Editing a minibinder against a Planktothrix DUF6575 protein

The target is a DUF6575 domain-containing protein from Planktothrix, possibly just one domain: MNTLNGCPLNKFPLNLQYVADLIYFDGPLVSLLENESGESYLYCWSDVNSVDNRWLVFRVTKNSLQDYLLGKVSLRDLILNPVDAFHYAIDIDNDLEVKNTFWILPENLPDSYVPEEDSYHDPSLLNPEQGEEDMKLIESKINYKENNLIQIGANNR

The starting binder has 65 residues: EDPFEVLYREGVFSKEELDEIRATWTPEQREVFLRFQMADLEGASPEELARIFREYPDAFREDPR

The two are predicted to dock like this:
């Protein structure tokens, strides 16, 4: 497993709830999760050794998630441009316990963790049994957030 | 005041973890770690934390000794 050029943390500070899988191959590779405030996060499988799996965890906006689903931006674009300008990297063992947590800048990610330039959304990479339900769940999260923006007034006004 | 004592008092890290960092990490690793952790305790934005980390771009790579 790659050595990370990032700051170790003593714990993973987020409490996230699973929503759906965006990419599935013999298990989830990219998943959508949400925090208690409804903010969207992606979990992206990035590395493994004999005991742990490493996931990148980063926040995305509903708009950038929608742009990904529409093929306007790639997964590479999302990973290189996280909303908060950093990633968590977490090592999870076979008992689903977080063993290591790192704070890491996108520019410091190992090249092997960054998807190819043509890493656009591909519906054939969805779970073959659950992909339609996964897409419905993802779309519902995108639309729900838009309703909550109305009461604040329009940008640029 | 000693930033290691602050991190211990705030309960962010155990005494054993801080003693290991003090004893085994490079001066650069300790400096960026302490600056990062103290800024984070004071509520620094991700942009501020990124500026700290970018001053030490290779601090947490495996040691190039």

The site includes the target's N-terminal loop, from Asn2 to Pro13, strand residues such as Tyr88 and Trp103, loop residues Asp84, Phe86 and Leu105, and helical Glu107. All structures and binding outcomes here are computed, and none is measured. Each mutant is made from the best binder so far, the incumbent, and compared with it.

What does F13R do in a binder loop, given a starting design with no reliable pose to read contacts from? It is predicted to diminish binding. The mutant cannot be placed reliably either, so contacts offer no explanation.

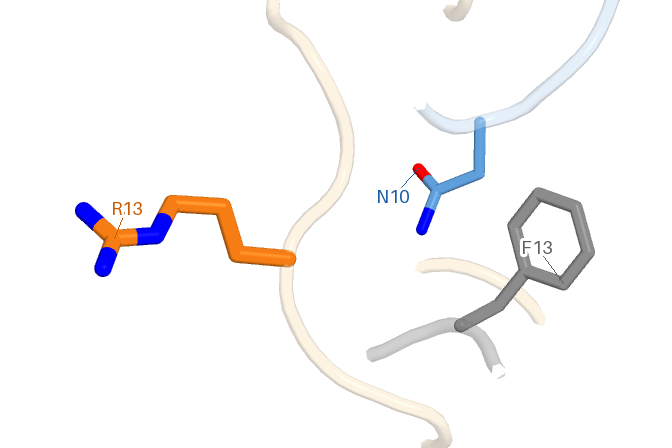
F13R near target Asn10, with the old binder overlaid on the new pose, the old side chain gray, the new one orange and target residues blue. The close-ups each come from a single predicted structure, whose polar contacts are dashed; the discussion ignores those that don't recur across predictions.

What about F36S, which swaps a ring of unknown contacts in the binder's third helix for a small polar group? The predicted effect is negative. The pose remains uncertain, and so does the cause.

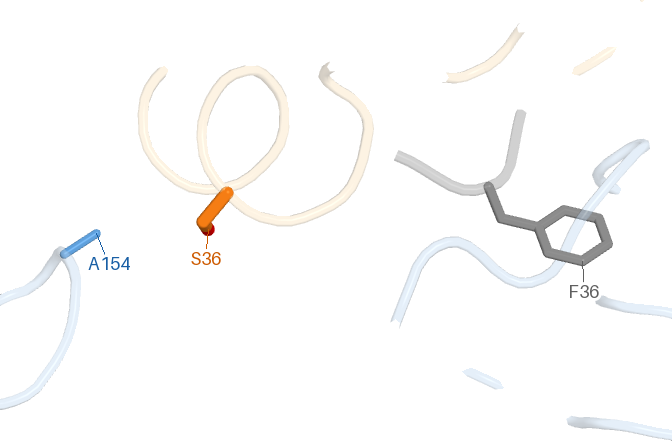
F36S near target Ala154, with the old binder overlaid on the new pose.

How does F60M fare, replacing a loop phenylalanine whose partners are likewise unknown? It is predicted to boost binding and becomes the incumbent. A credible pose emerges, with Met60 lying against target Asn5 and Gly6 and making a backbone hydrogen bond to Asn5. A flexible chain may fit this loop better than a ring.

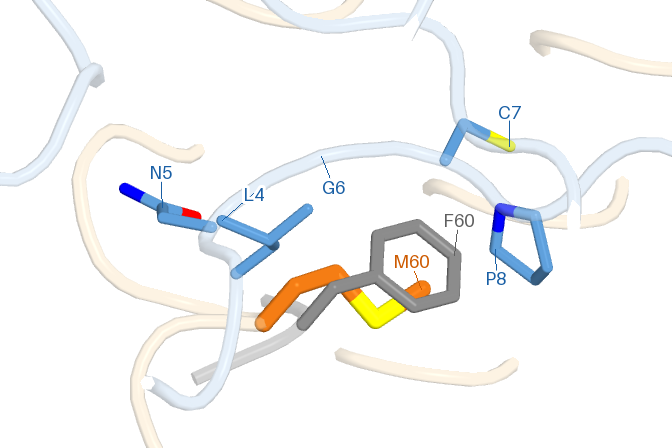
F60M beside target residues Leu4 through Pro8.

Binder Gln37 hydrogen-bonds to the backbone of target Pro8, Leu49 touches target Trp103, and Phe53 spans target Asn5, Gly6, Cys7, Trp103 and Leu105. What follows from Q37M, L49Y and F53H together? The mutant is far inferior by the score and has no dependable pose. Methionine cannot donate glutamine's hydrogen bond, and the more polar rings may suit Trp103 poorly, but their effects cannot be separated.

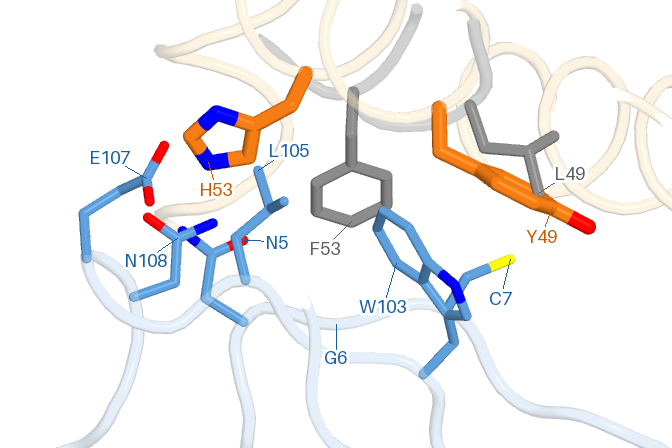
F53H and L49Y overlaid on the earlier pose, near target Cys7, Trp103 and Leu105.

Binder Phe13 rests on target Pro8, Leu9 and Asn10, Pro46 meets target Phe86, and Asp58 grazes target Asn5. What do F13W, P46S and D58N bring? They are computed to be favorable, and all are kept. Each retains its partners, and Ser46 adds a hydrogen bond to the backbone of target Asp84. That bond or the broader ring of Trp13 could be responsible.

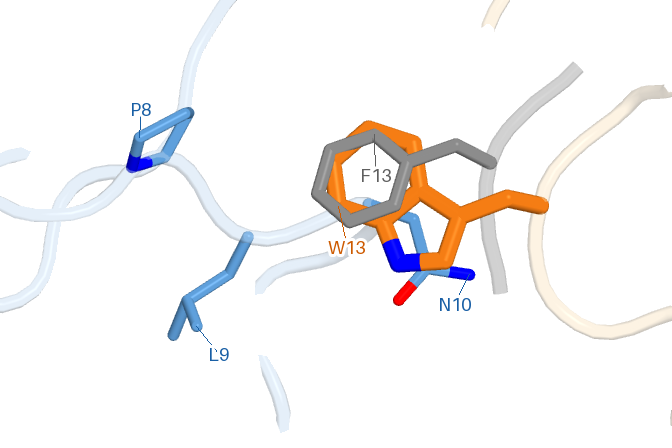
F13W beside target Pro8, Leu9 and Asn10.

Binder Ala50 brushes target Trp103 and Leu105, and binder Arg54 touches Leu105 while forming a salt bridge with target Glu107. Binder Arg61 lies against target Asn5 with a backbone hydrogen bond. How do A50V, R54H and R61E perform? Their predicted effect is negative. Val50 packs more closely, but His54 trades the salt bridge for a hydrogen bond, and Glu61 loses its backbone bond. The polar losses may outweigh the added packing.

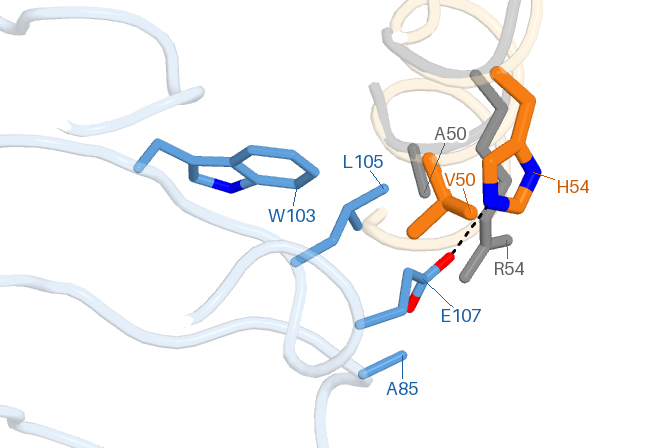
A50V and R54H near target Trp103, Leu105 and Glu107.

Binder Phe36 now sits against target Cys7 and Trp103. What happens when F36I puts a branched hydrocarbon there? It is predicted to diminish binding sharply. Ile36 keeps Cys7 but loses Trp103, suggesting that hydrophobicity is insufficient without the ring's reach.

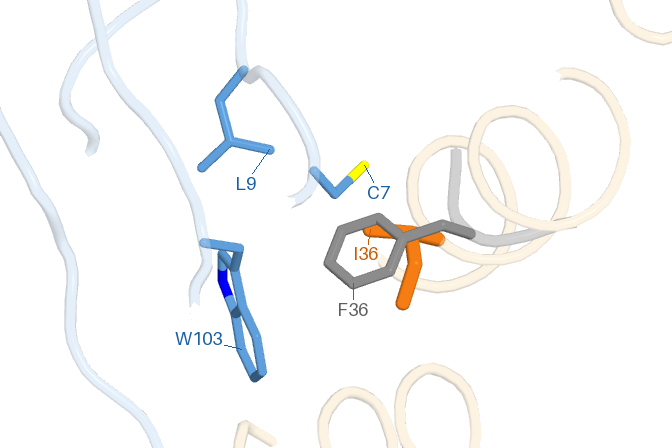
F36I near target Cys7, Leu9 and Trp103.

And F36Q, which offers the same target residues, Cys7 and Trp103, a flexible amide? This is computed to be strongly unfavorable. No trustworthy pose remains, perhaps because an amide is costly to bury among nonpolar groups.

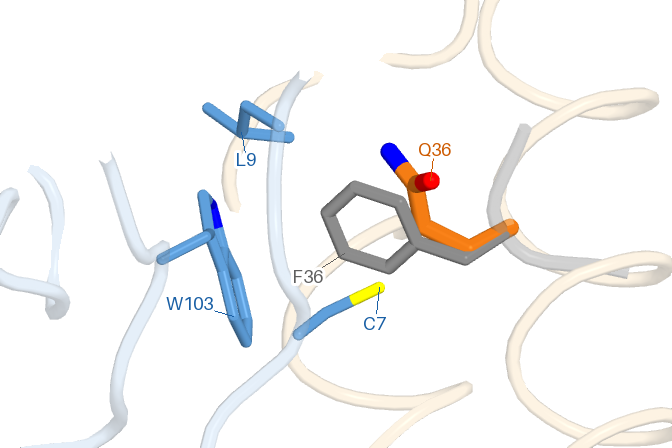
F36Q overlaid on the earlier pose, near target Cys7, Leu9 and Trp103.

Binder Val12 makes a backbone hydrogen bond to target Asn10, Leu49 leans on target Trp103, and Ala50 skims target Trp103 and Leu105. Where do V12L, L49E and A50L lead? The predicted effect is strongly negative, and the binder's placement becomes uncertain. A charge against Trp103 is a plausible cause, although either new leucine could also crowd the interface.

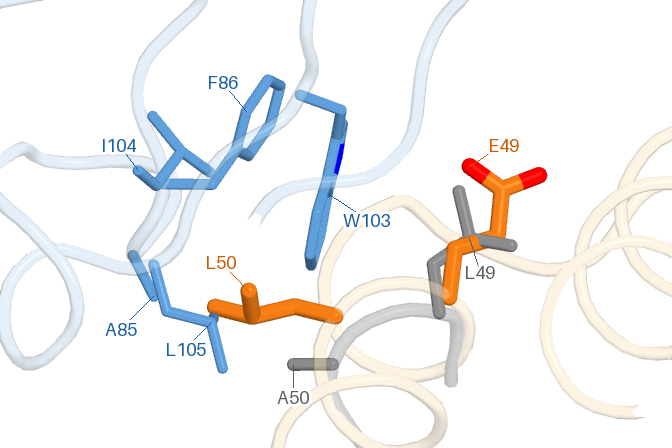
A50L and L49E overlaid on the earlier pose, near target Phe86, Trp103 and Leu105.

Asp40, in the binder's third helix, has no consistent target partner. Does D40W matter? It is predicted to boost binding and is carried forward. Trp40 reaches target Leu9 and Tyr88, probably extending the buried nonpolar surface. Meanwhile, binder Ala50 settles against target Leu105, and binder Phe53 loses touch with target Asn5 and Leu105.

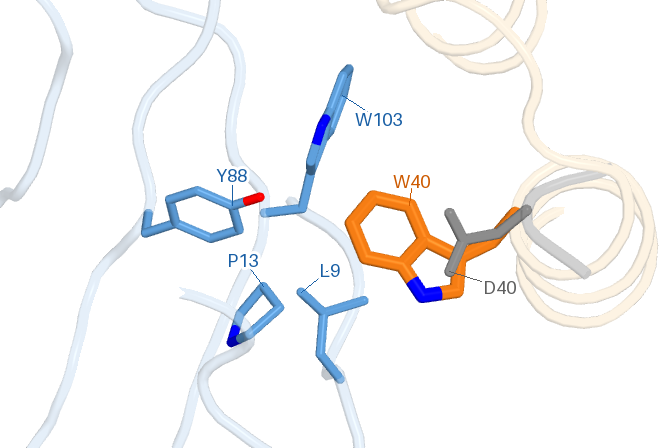
D40W near target Leu9, Pro13, Tyr88 and Trp103.

Binder Ser46, in the fourth helix, bonds to the backbone of target Asp84 and touches target Phe86. How does S46L compare? It is inferior by the score. Leu46 touches both residues but lacks the hydrogen bond, so the hydroxyl seems worth more here than added bulk.

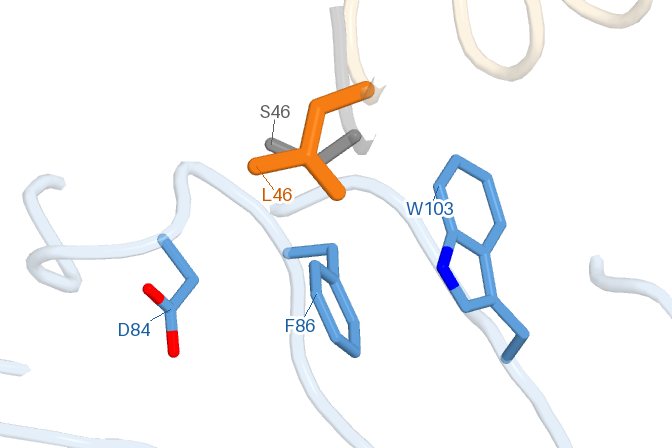
S46L near target Asp84, Phe86 and Trp103.

Binder Trp13 covers target Pro8, Leu9 and Asn10, Ile21 has no regular partner, and Met60 meets target Asn5 and Gly6. What comes of W13F, I21V and M60F? Together they are computed to be highly unfavorable. Phe13 loses Asn10, and Phe60 loses Gly6 despite making a backbone bond to Asn5, while Val21 stays out of contact. Thinner coverage of the target loop may explain the drop.

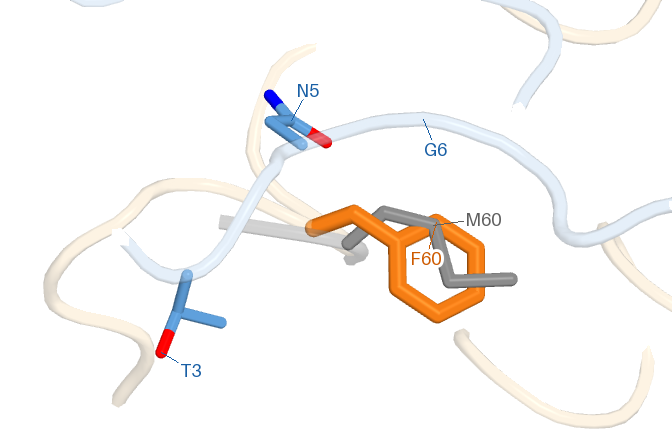
M60F beside target Thr3, Asn5 and Gly6.

What if W13F comes instead with A50V, at the alanine touching target Leu105, and R65E, at a terminal residue with no lasting contact? The mutant is inferior by the score. This time Phe13 loses target Pro8, while Val50 adds target Trp103 and Glu65 finds no partner. Again the smaller ring covers less of the loop, though its effect is not isolated.

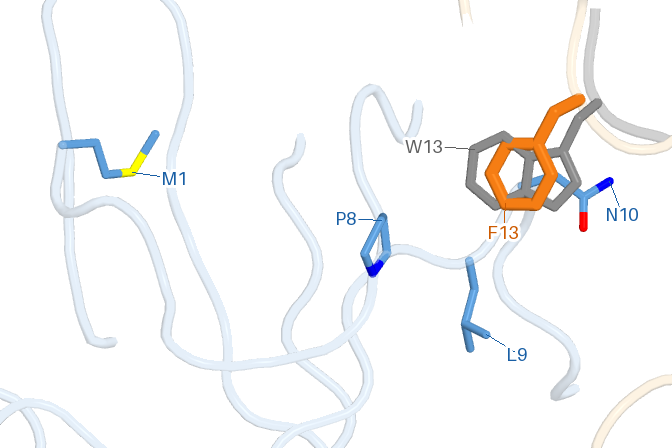
W13F near target Met1, Pro8, Leu9 and Asn10.

Pro64, in the binder's tail, has no stable contact with the target. What does P64A change? Predicted binding is about the same, and the incumbent stays. Ala64 is equally unengaged, which probably explains the indifference.

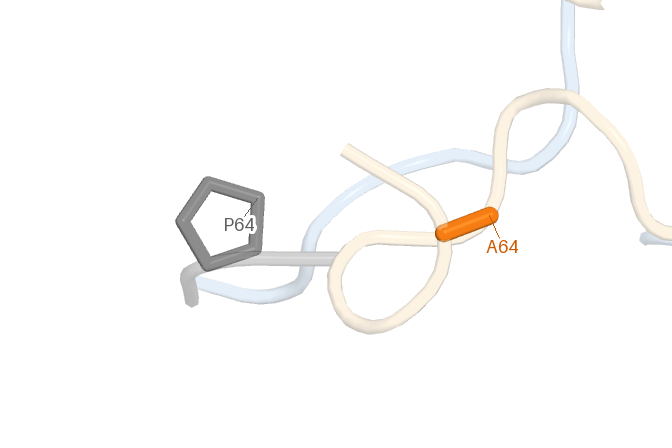
P64A, with the old binder overlaid on the new pose and no target residue near enough to draw.

Binder Glu5 has no steady partner, Val12 touches and backbone-bonds to target Asn10, and Phe53 meets target Gly6, Cys7 and Trp103. How do E5D, V12A and F53L turn out? The mutant is superior by the score and becomes the incumbent. Leu53 sits on target Trp103 and Leu105, Ala12 keeps the backbone bond, and binder Gly11 gains its own to Asn10. Asp5 remains unengaged. A better leucine fit or a closer approach of the binder loop could contribute.

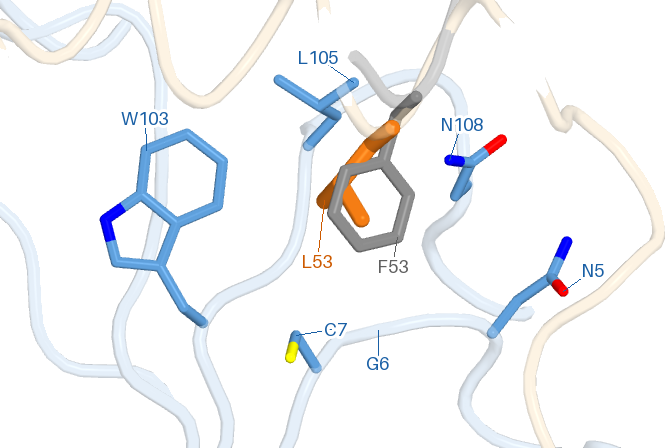
F53L near target Gly6, Cys7, Trp103 and Leu105.

Binder Phe33 rests on target Pro8 and Phe36 on target Cys7 and Trp103, while Arg61 now lacks a consistent partner. What results from F33I, F36G and R61M? They are predicted to diminish binding greatly, leaving no convincing pose. Removing the Phe36 ring fits the earlier results at that position, and glycine may loosen the helix, but the other edits could share the blame.

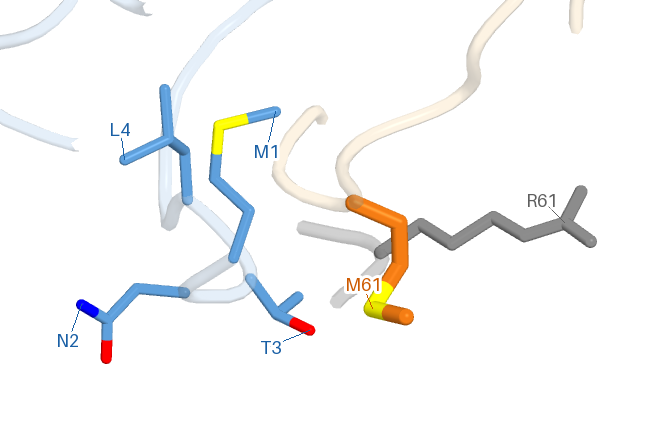
R61M near target Met1, Asn2, Thr3 and Leu4.

With binder Gly11 backbone-bonded to target Asn10, Ala50 against target Leu105 and Arg61 free, what do G11K, A50D and R61F do? The predicted effect is large and negative. The pose shifts, Lys11 loses the Asn10 bond, and Phe61 finds no partner. Asp50 hydrogen-bonds to target Trp103, but binder Trp40 leaves target Tyr88 and binder Ser46 loses its bond to target Asp84. Accommodating a charge or replacing the flexible glycine may displace the binder.

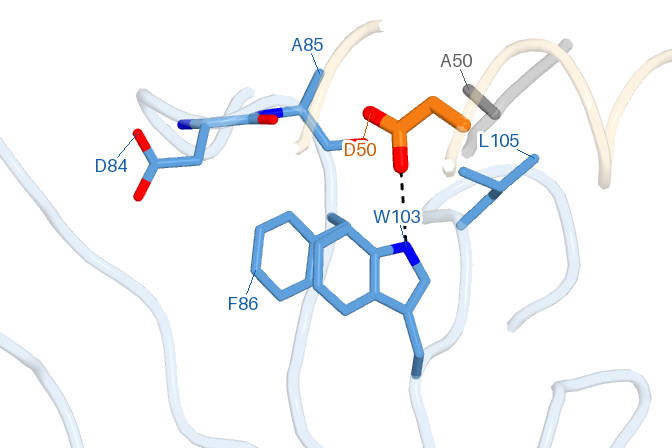
A50D near target Asp84, Phe86, Trp103 and Leu105.

Binder Ala12 backbone-bonds to target Asn10, Trp13 covers target Pro8 through Asn10, and Trp40 touches target Leu9, Pro13 and Tyr88. What is the effect of A12V, W13F and W40F? By the score, this mutant is far inferior. The binder moves, and although Val12 adds packing against Asn10, each phenylalanine holds only Leu9. The tryptophans' larger surfaces probably matter, though their shares are unknown.

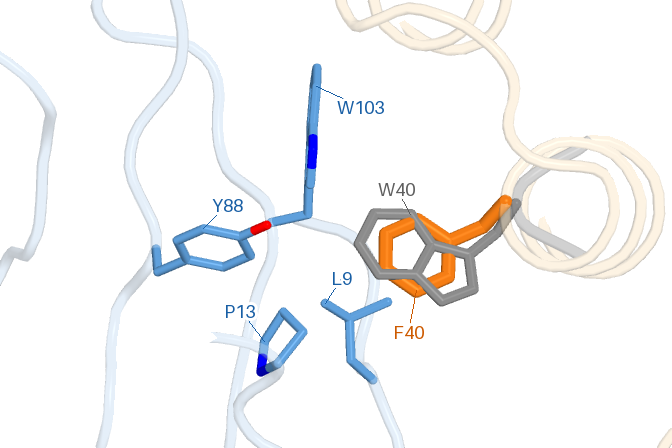
W40F near target Leu9, Pro13, Tyr88 and Trp103.

What does F33Y do by adding a hydroxyl to the binder ring that touches target Pro8? It is computed to be strongly unfavorable. Yet Tyr33 keeps Pro8 and adds target Cys7, while binder Pro57 and Arg61 gain backbone bonds to target Asn5. The contacts do not explain this result.

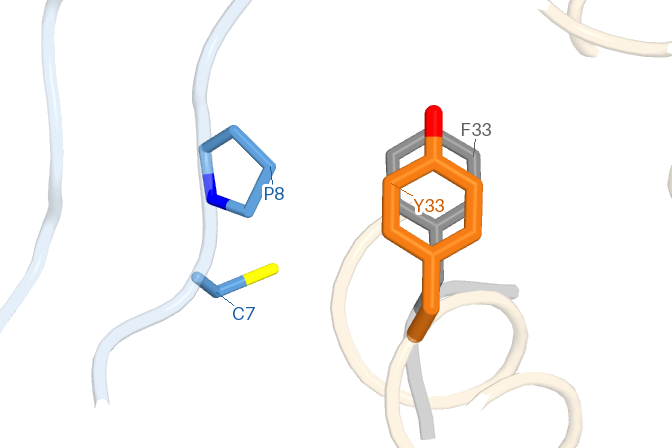
F33Y beside target Cys7 and Pro8.

The best design overall carries E5D, V12A, F13W, D40W, P46S, F53L, D58N and F60M. It has a confidently modelled interface and is predicted to bind far better than the start.

Its sequence is: EDPFDVLYREGAWSKEELDEIRATWTPEQREVFLRFQMAWLEGASSEELARILREYPNAMREDPR

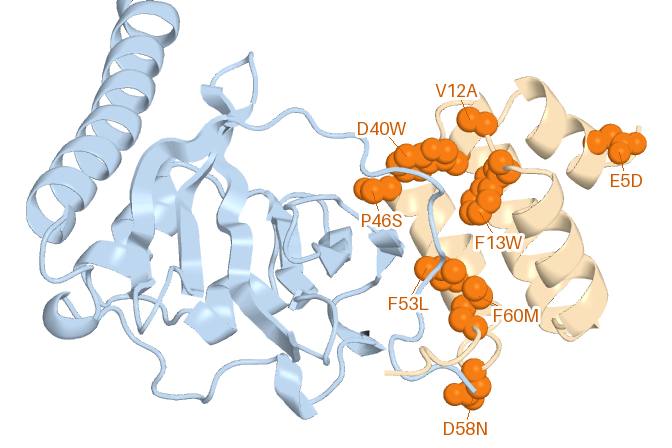
The final complex, with the target pale blue, the binder pale orange and side chains that differ from the start as orange spheres.

The predictions favor a binder that covers both the target's N-terminal loop and the nonpolar patch around target Trp103. Along the loop, they favor tryptophan at binder position 13 over target Pro8 through Asn10, tryptophan at 40 against target Leu9, Pro13 and Tyr88, and methionine at 60 beside target Asn5 and Gly6. Binder Trp25, Phe33 and Gln37 gather around target Pro8, while the small Gly11 and Ala12 make backbone bonds to target Asn10.

Binder Phe36 links the loop to the patch, where Leu49, Ala50 and Leu53 supply aliphatic packing. At the edges, the favored design has a small hydrogen-bond donor at binder position 46 for target Asp84, and arginines at 54 and 65 pairing with target Glu107 and Asp91.

The predictions most directly discourage replacing binder Phe36, putting tyrosine at 33 or putting leucine at 46. With less certainty, because the edits came in groups, they also discourage shrinking the tryptophans at 13 and 40, placing acids at 49 or 50, and giving up the salt bridge to target Glu107.